Mutating a nanobody against a Faecalibaculum stress-response A/B barrel protein

The surface covered by this nanobody lay on a stress-response A/B barrel domain-containing protein from Faecalibaculum. It combined a nonpolar loop patch of proline and methionine with a largely helical stretch rich in acidic and amide side chains. No experiments stand behind the structures and binding outcomes described here; all are computed predictions.

Target sequence: MTHIVFFELKDPTPENREALVKILQKLNTEDVPMAQSFECGADILGSDRSLDAALVVKLPADQLEAYANDPYHCRIKTEMAPLLQRSMTVDFD

Starting nanobody, numbered sequentially and not by an antibody scheme: QVQLQESGGGLVQPGGSLRLSCAASGSISSIALMGWYRQPPGKQREWVATIYKSGTTPYADSVKGRFAISRDNAKNTVYLQMNDLKPEDTAVYYCNALWRGKSSWGQGTQVTVSS

Predicted structure:
Amino acid sequence: MTHIVFFELKDPTPENREALVKILQKLNTEDVPMAQSFECGADILGSDRSLDAALVVKLPADQLEAYANDPYHCRIKTEMAPLLQRSMTVDFD
Amino acid sequence: QVQLQESGGGLVQPGGSLRLSCAASGSISSIALMGWYRQPPGKQREWVATIYKSGTTPYADSVKGRFAISRDNAKNTVYLQMNDLKPEDTAVYYCNALWRGKSSWGQGTQVTVSS
Repeated sequence: MTHIVFFELKDPTPENREALVKILQKLNTEDVPMAQSFECGADILGSDRSLDAALVVKLPADQLEAYANDPYHCRIKTEMAPLLQRSMTVDFD
Repeated sequence: QVQLQESGGGLVQPGGSLRLSCAASGSISSIALMGWYRQPPGKQREWVATIYKSGTTPYADSVKGRFAISRDNAKNTVYLQMNDLKPEDTAVYYCNALWRGKSSWGQGTQVTVSS
């Protein structure tokens, strides 16, 4: 399955987008072994409909709850929380 | 392919204990993670605990402090020690293994907590 997270920053400066992406780039399949792949990036369009960044995770559907409770993944979420206004998710097969 | 077989379920009174076992057909030392899930009557299957190759063991909040996951690599077995059992722990318990990005499931063992 594909798990996508969209991020909105409290203060969407170039510096804060870079800081968020650097934190997201710490996610890897060795420390988070139920994840098959991670891809992330900051928005490059900057339109009225644009959010600040996204994370794309591919994983087995039956591992999503274990992923949500993975300690390394949870530490990354805690690290980026001060930058975030909100996040939103979409999950599909 | 990893084959998993759960055992150790049964009927127990509230406050009692059970130890579940999950025997694997392949070497569990090469498995990235193993875990326990449960399906209560009429509900969806839910995560209970995971044991990583590193030995890290996260737990669901509802069982933290009462359940302990462990493994014995020599016996190719993962355990779930369940203490201070409550009626809400009544479920079919399933073992899960993630090997080379692929998830495998056991057939389940019934745990019933009733007075």

At the outset, binder Leu33 in CDR1 and Leu98 in CDR3 rested against Met34 in the target's loop, while binder Tyr52 in CDR2 spanned from that loop to target Asp70 and Pro71. Binder Asn96, Ser103 and Trp105 supplied hydrogen bonds to the target's helical Asp62 and Gln63, and framework Trp47 lay along target Glu65, Ala66 and Asn69. Each trial mutated the incumbent, the best binder so far, and was judged against it.

1. Thr50Asp + Leu98Phe rendered the binder far less sticky in the prediction. Binder Thr50 had only grazed target Ala66, whereas Leu98 had nestled against target Met34 and Gln63. The variant had no reliable pose, and this trial could not separate the effect of the new charge from that of the larger ring.

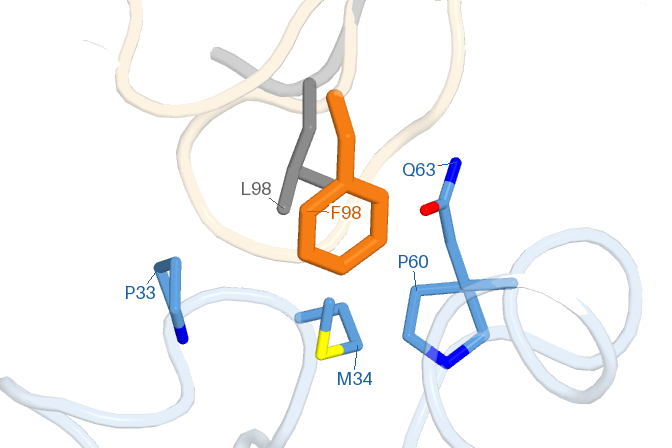
Leu98Phe overlaid on the earlier pose, with the old side chain gray, the new one orange, and target Pro33, Met34, Pro60 and Gln63 blue. The close-ups each come from a single predicted structure, whose polar contacts are dashed; the description keeps to bonds found in a majority of the models.

2. Tyr52Arg + Asn96Phe sharply reduced predicted target engagement. Binder Tyr52 had touched target Pro33, Met34 and Pro71 and hydrogen-bonded to Asp70, while binder Asn96 had bonded to target Gln63. The pair removed an aromatic ring at one site and a polar amide at the other, and no dependable binding mode emerged.

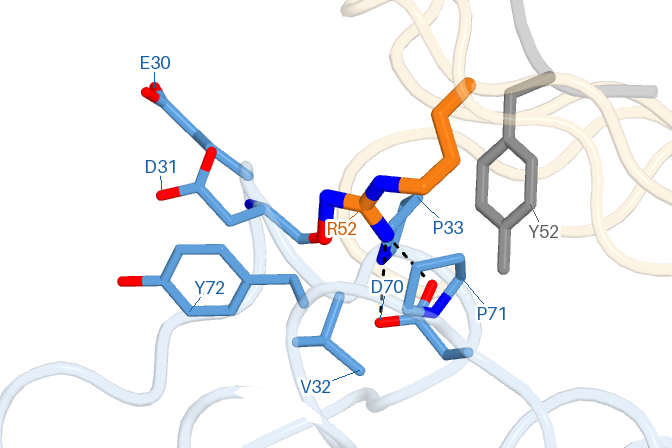
Tyr52Arg near target Pro33, Asp70, Pro71 and Tyr72.

3. Ser103Gly brought a large loss of predicted affinity. This CDR3 serine had hydrogen-bonded to target Asp62 and Gln63. Glycine has no hydroxyl and makes the backbone more flexible, either of which might explain why the variant could not be placed with confidence.

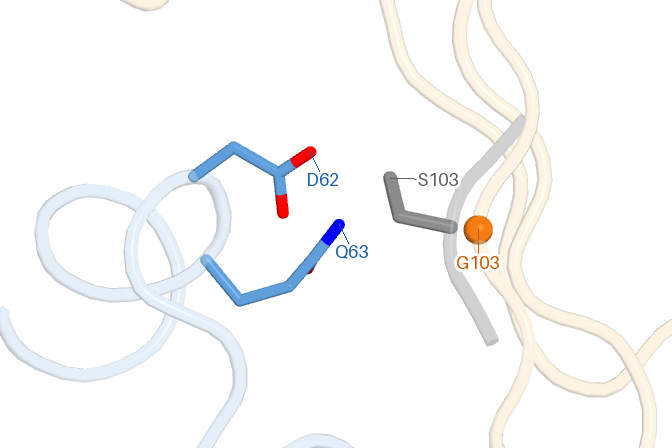
Ser103Gly overlaid on the earlier pose, beside target Asp62 and Gln63.

4. Leu98Phe alone appeared to hurt modelled binding. Phenylalanine kept leucine's contacts with target Met34 and Gln63 and also reached Pro60, so touching more of the target did not mean fitting it better. The loss was milder than in trial 1, suggesting that Thr50Asp had added to the damage there.

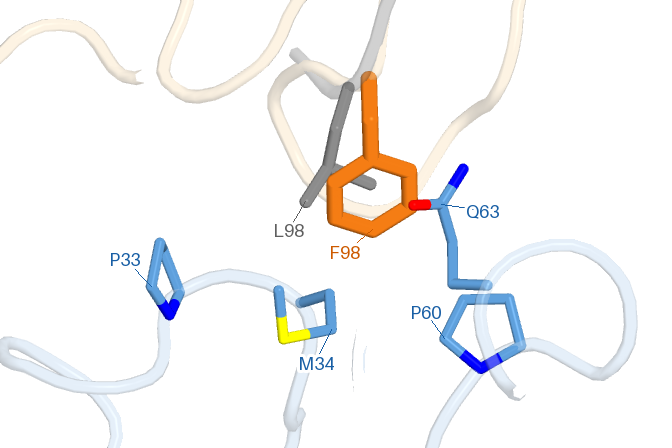
Leu98Phe among target Pro33, Met34, Pro60 and Gln63.

5. The predicted grip of the Tyr52Arg variant loosened greatly. Arginine could in principle pair with target Asp70, but no trustworthy pose formed. Its flexible, charged chain was probably a poor replacement for a flat ring against target Pro33, Met34 and Pro71. This half of trial 2 was thus harmful by itself.

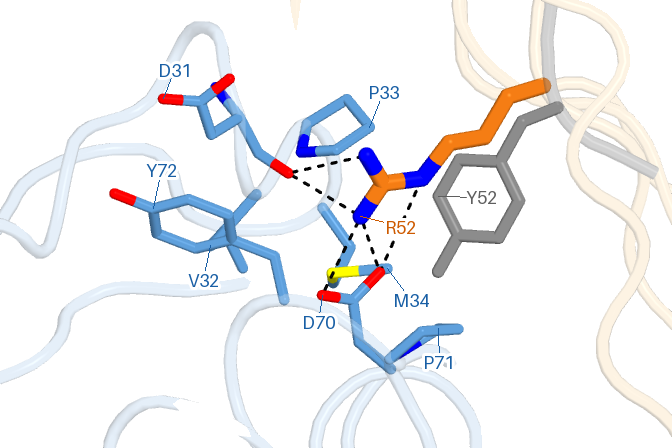
Tyr52Arg with target Pro33, Met34, Asp70 and Pro71.

6. With Tyr52Val, affinity was expected to fall steeply. Valine is nonpolar but short, and has no hydroxyl to offer target Asp70. The variant lacked a convincing pose, which suggested that hydrophobicity alone could not replace tyrosine's reach and hydrogen bond.

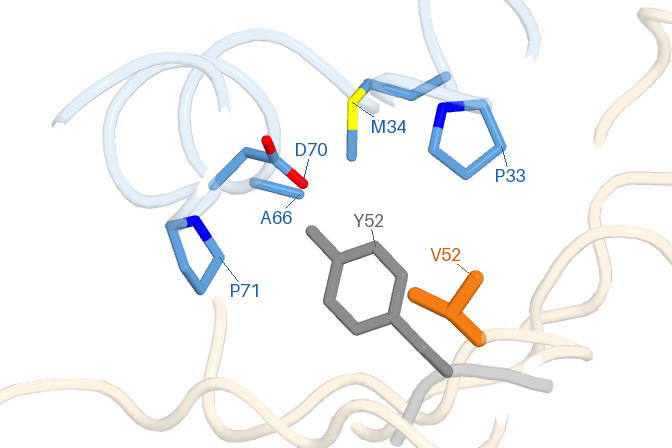
Tyr52Val with target Pro33, Met34, Ala66, Asp70 and Pro71.

7. Tyr52His made the modelled binder less sticky. Histidine preserved the hydrogen bond to target Asp70 and the contact with Pro33, but gave up Met34 and Pro71. It cost less than arginine or valine had, plausibly because a smaller polar ring could do part of tyrosine's job.

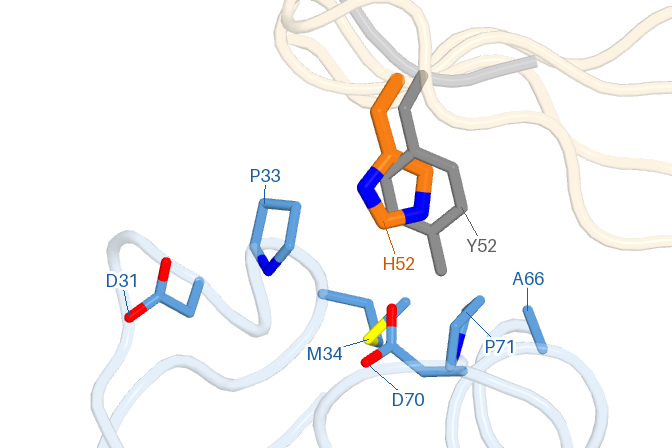
Tyr52His beside target Pro33, Met34, Asp70 and Pro71.

8. Thr56Gly + Leu98Gly left computed engagement far below the incumbent's. Binder Thr56 in CDR2 had merely brushed target Pro71, while Leu98 had leaned on target Met34 and Gln63. With both side chains gone, the pose was uncertain. Lost packing and looser loops were both possible causes, and neither mutation could be singled out.

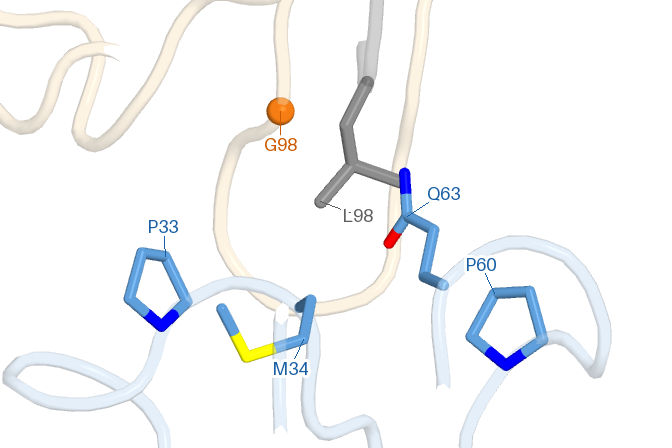
Leu98Gly facing target Pro33, Met34, Pro60 and Gln63.

9. Ser103Asn produced a large predicted affinity loss. Asparagine can form hydrogen bonds, yet no reliable complex showed it taking over those to target Asp62 and Gln63. Together with the glycine result, this pointed to a need for a small hydroxyl at just the right distance.

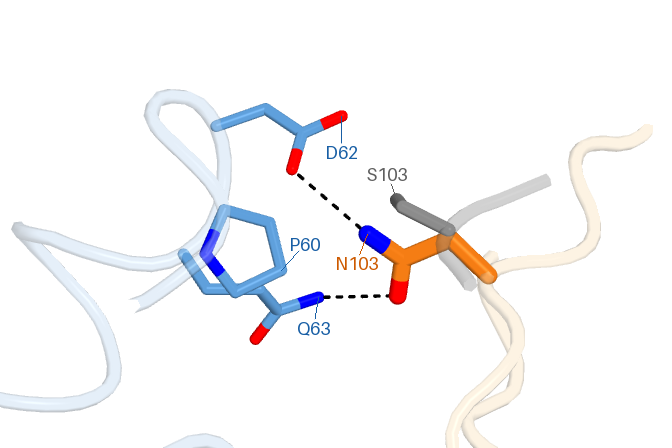
Ser103Asn near target Pro60, Asp62 and Gln63.

10. Trp99Asp seemed to help predicted binding, and the variant became the incumbent. Neither residue at this CDR3 position made lasting contact with the target, although binder Ala32 now settled against target Pro33. The contacts did not directly explain the gain; replacing a bulky ring with a small charged group may have changed how the loop sat.

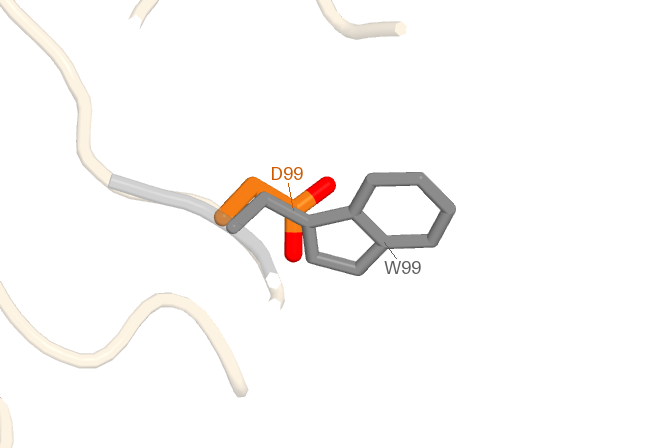
Trp99Asp, with no target residue close enough to be drawn.

11. Leu98Pro greatly loosened the modelled grip relative to the new incumbent. Proline still met target Gln63 but no longer reached Met34. Its ring is compact and constrains the backbone, and in this setting it apparently surrendered useful nonpolar packing with nothing gained in return.

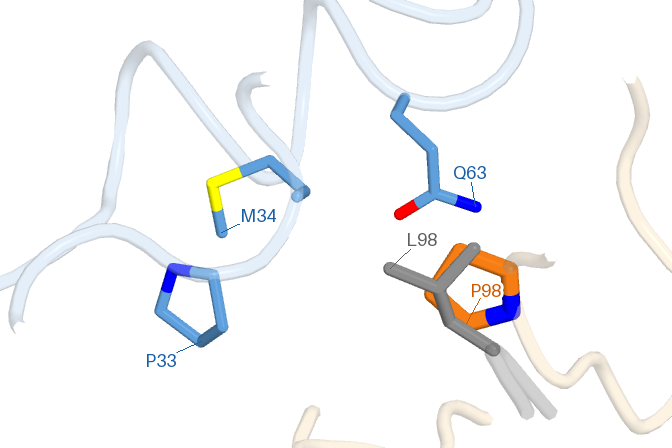
Leu98Pro beside target Pro33, Met34 and Gln63.

12. With Pro58Arg, affinity was predicted to drop heavily. Binder Pro58 in CDR2 had lain against target Pro71, a meeting of two small nonpolar rings. Arginine probably disturbed that fit or the local backbone shape, but no credible pose was available to show which.

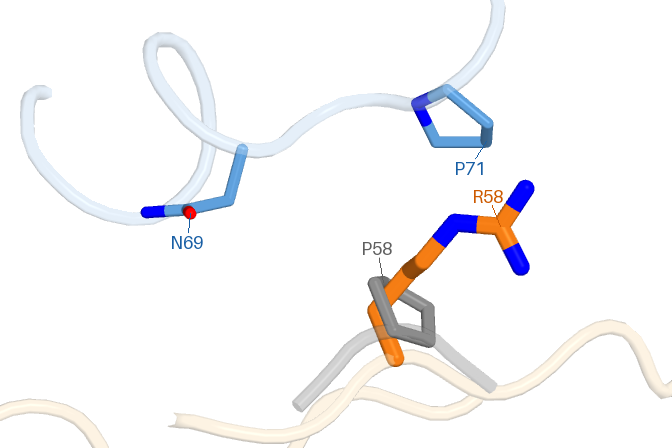
Pro58Arg near target Asn69 and Pro71.

13. Leu98Phe, now on the Asp99 background, rendered the binder far less sticky in the model. Leucine's contacts with target Met34 and Gln63 gave way to an unresolved binding mode. The same mutation had cost less in trial 4, so the neighbouring change may have left CDR3 less able to accommodate a large ring.

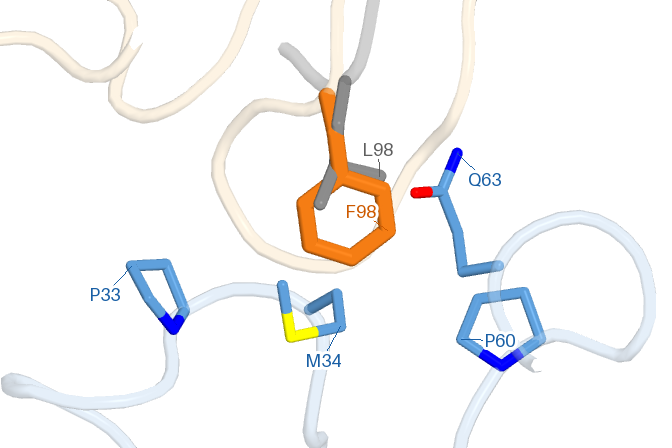
Leu98Phe with target Pro33, Met34, Pro60 and Gln63.

14. Thr50Ser + Leu98Pro improved predicted engagement, and both mutations joined Trp99Asp in the incumbent. Binder Ser50 made no persistent target contact, while Pro98 now sat against target Pro33 and Met34 instead of Gln63. In the framework, Tyr37 met target Gln63 and Arg45 formed a salt bridge with target Asp62; binder Tyr52 also added packing against target Asp70. In exchange, binder Ala32 left target Pro33, binder Leu33 left target Met34, and binder Trp47 lost its backbone hydrogen bond to target Glu65. Only Thr50Ser distinguished this variant from that of trial 11, so removing a methyl group may have let the binder settle into a position that suited proline. Thr50Ser was never tried without it.

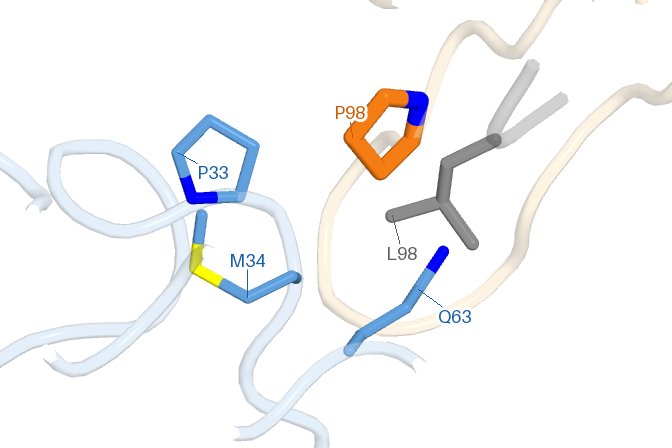
Leu98Pro with target Pro33, Met34 and Gln63.

15. Tyr52Trp + Arg100Tyr gave a large loss in computed affinity. In the incumbent, Tyr52 hydrogen-bonded to target Asp70 and pressed against it and Pro71. Binder Arg100 in CDR3 lay along target Thr29 and Glu30 and shared a backbone hydrogen bond with Pro33. No firm pose survived, and either the larger ring at position 52 or the missing positive charge near target Glu30 could have been responsible.

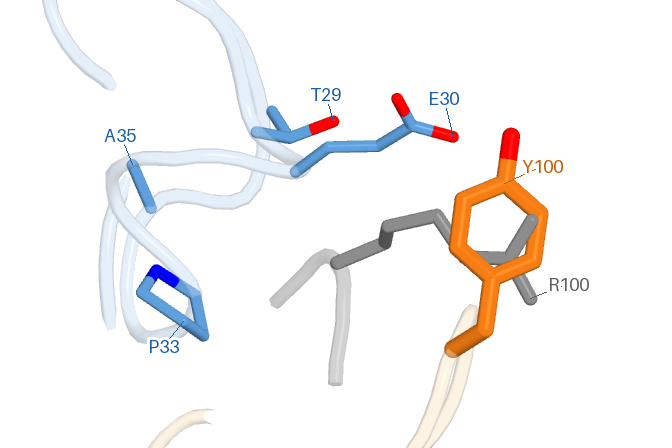
Arg100Tyr overlaid on the earlier pose, near target Thr29, Glu30, Pro33 and Ala35.

16. Tyr52Ile + Thr56His appeared to hurt predicted binding badly. Both original residues had rested on target Pro71, and the variant could not be positioned reliably. Isoleucine's side chain cannot hydrogen-bond to target Asp70, in keeping with the valine result, but crowding by histidine may also have contributed.

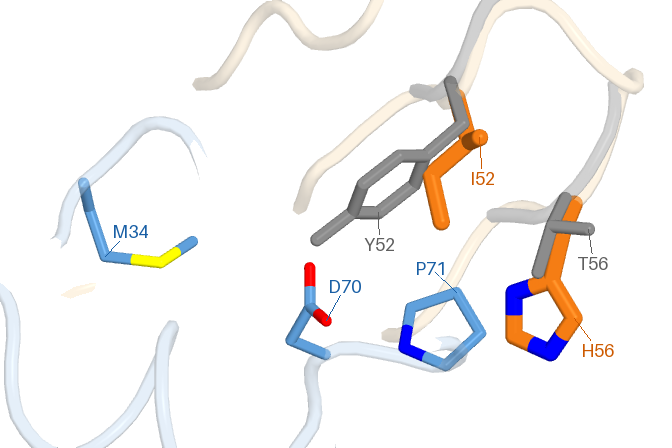
Tyr52Ile + Thr56His overlaid on the earlier pose, beside target Met34, Asp70 and Pro71.

17. The modelled grip of the Pro98Phe + Asp99Leu variant was much looser. Phenylalanine touched target Pro33, Met34 and Gln63, while leucine lost aspartate's faint contact with Pro33. Binder Ala32 regained target Pro33, and binder Tyr37 hydrogen-bonded to target Gln63. However, binder Tyr52 stopped packing against target Asp70, and binder Arg100 withdrew from target Thr29 and Glu30. Local gains may have displaced more valuable contacts, though the two mutations were not separated on this background.

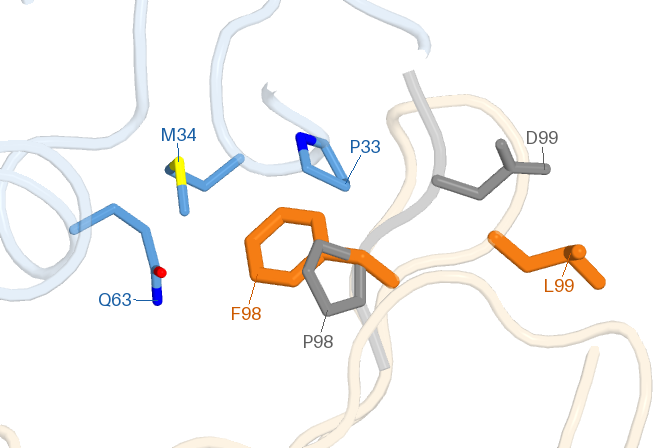
Pro98Phe + Asp99Leu near target Pro33, Met34 and Gln63.

18. With Leu33Tyr, affinity was expected to decrease sharply. The binder's leucine had been in contact with the target's Pro33, and the variant yielded no dependable pose. A longer, rigid side chain with a polar tip may not have fitted beside a loop that binder Pro98 also touched.

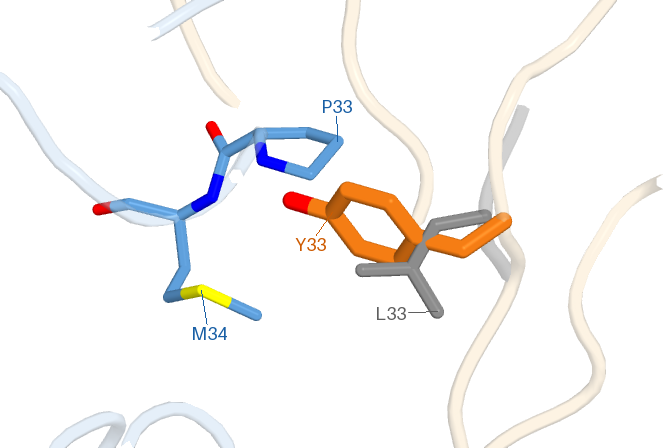
Leu33Tyr overlaid on the earlier pose, next to target Pro33 and Met34.

19. Arg100Pro was predicted to make the binder far less sticky. Proline lacks both the long, positive side chain that had lain against target Thr29 and Glu30 and a backbone amide hydrogen. It probably also disrupted the backbone pairing with target Pro33, although no reliable pose confirmed this.

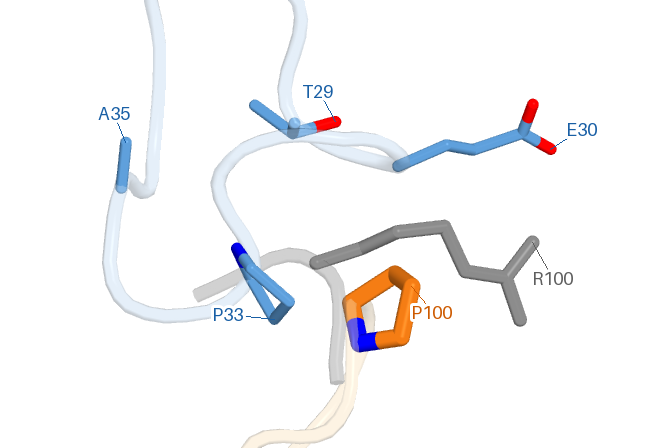
Arg100Pro overlaid on the earlier pose, with target Thr29, Glu30, Pro33 and Ala35.

The best design overall came from trial 14 and carried Thr50Ser + Leu98Pro + Trp99Asp. It was predicted to bind far better than the starting nanobody, and its interface was modelled with confidence.

Final sequence: QVQLQESGGGLVQPGGSLRLSCAASGSISSIALMGWYRQPPGKQREWVASIYKSGTTPYADSVKGRFAISRDNAKNTVYLQMNDLKPEDTAVYYCNAPDRGKSSWGQGTQVTVSS

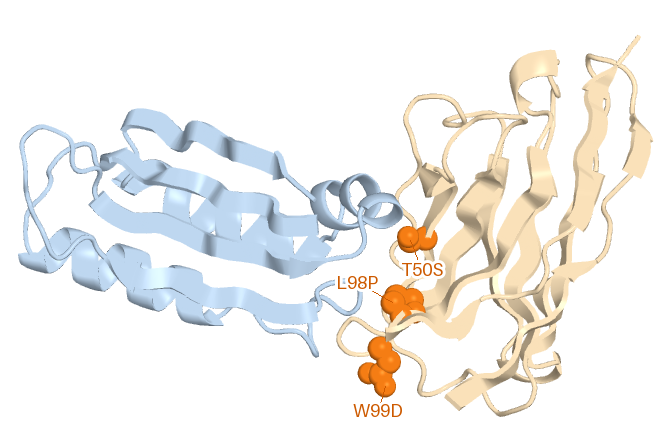
The final complex, with the target pale blue, the binder pale orange, and the side chains changed by Thr50Ser + Leu98Pro + Trp99Asp as orange spheres.

The predictions favored a binder that held both the target's loop and its helical stretch. At the loop, nonpolar binder Leu33 and Pro98 together covered target Pro33 and Met34. Binder Arg100 laid a long, positive side chain beside target Thr29 and Glu30, and its backbone bonded to target Pro33, as that of binder Gly101 did to target Pro33 and Ala35. Along the helical stretch, binder Arg45 countered the charge of target Asp62, binder Tyr37 and the small, polar Ser103 met target Gln63, and the broad ring of binder Trp47 covered target Glu65, Ala66 and Asn69. Against target Asp70 and Pro71, the preferred residue was Tyr52, offering both a ring and a hydroxyl, with binder Thr56 alongside.

The predictions disfavored every replacement tried for binder Tyr52 and Ser103, as well as larger side chains at binder positions 33, 58 and 98 and proline at 100. They favored aspartate over tryptophan at 99, despite its scant contact with the target, and favored proline at 98 only when serine occupied position 50.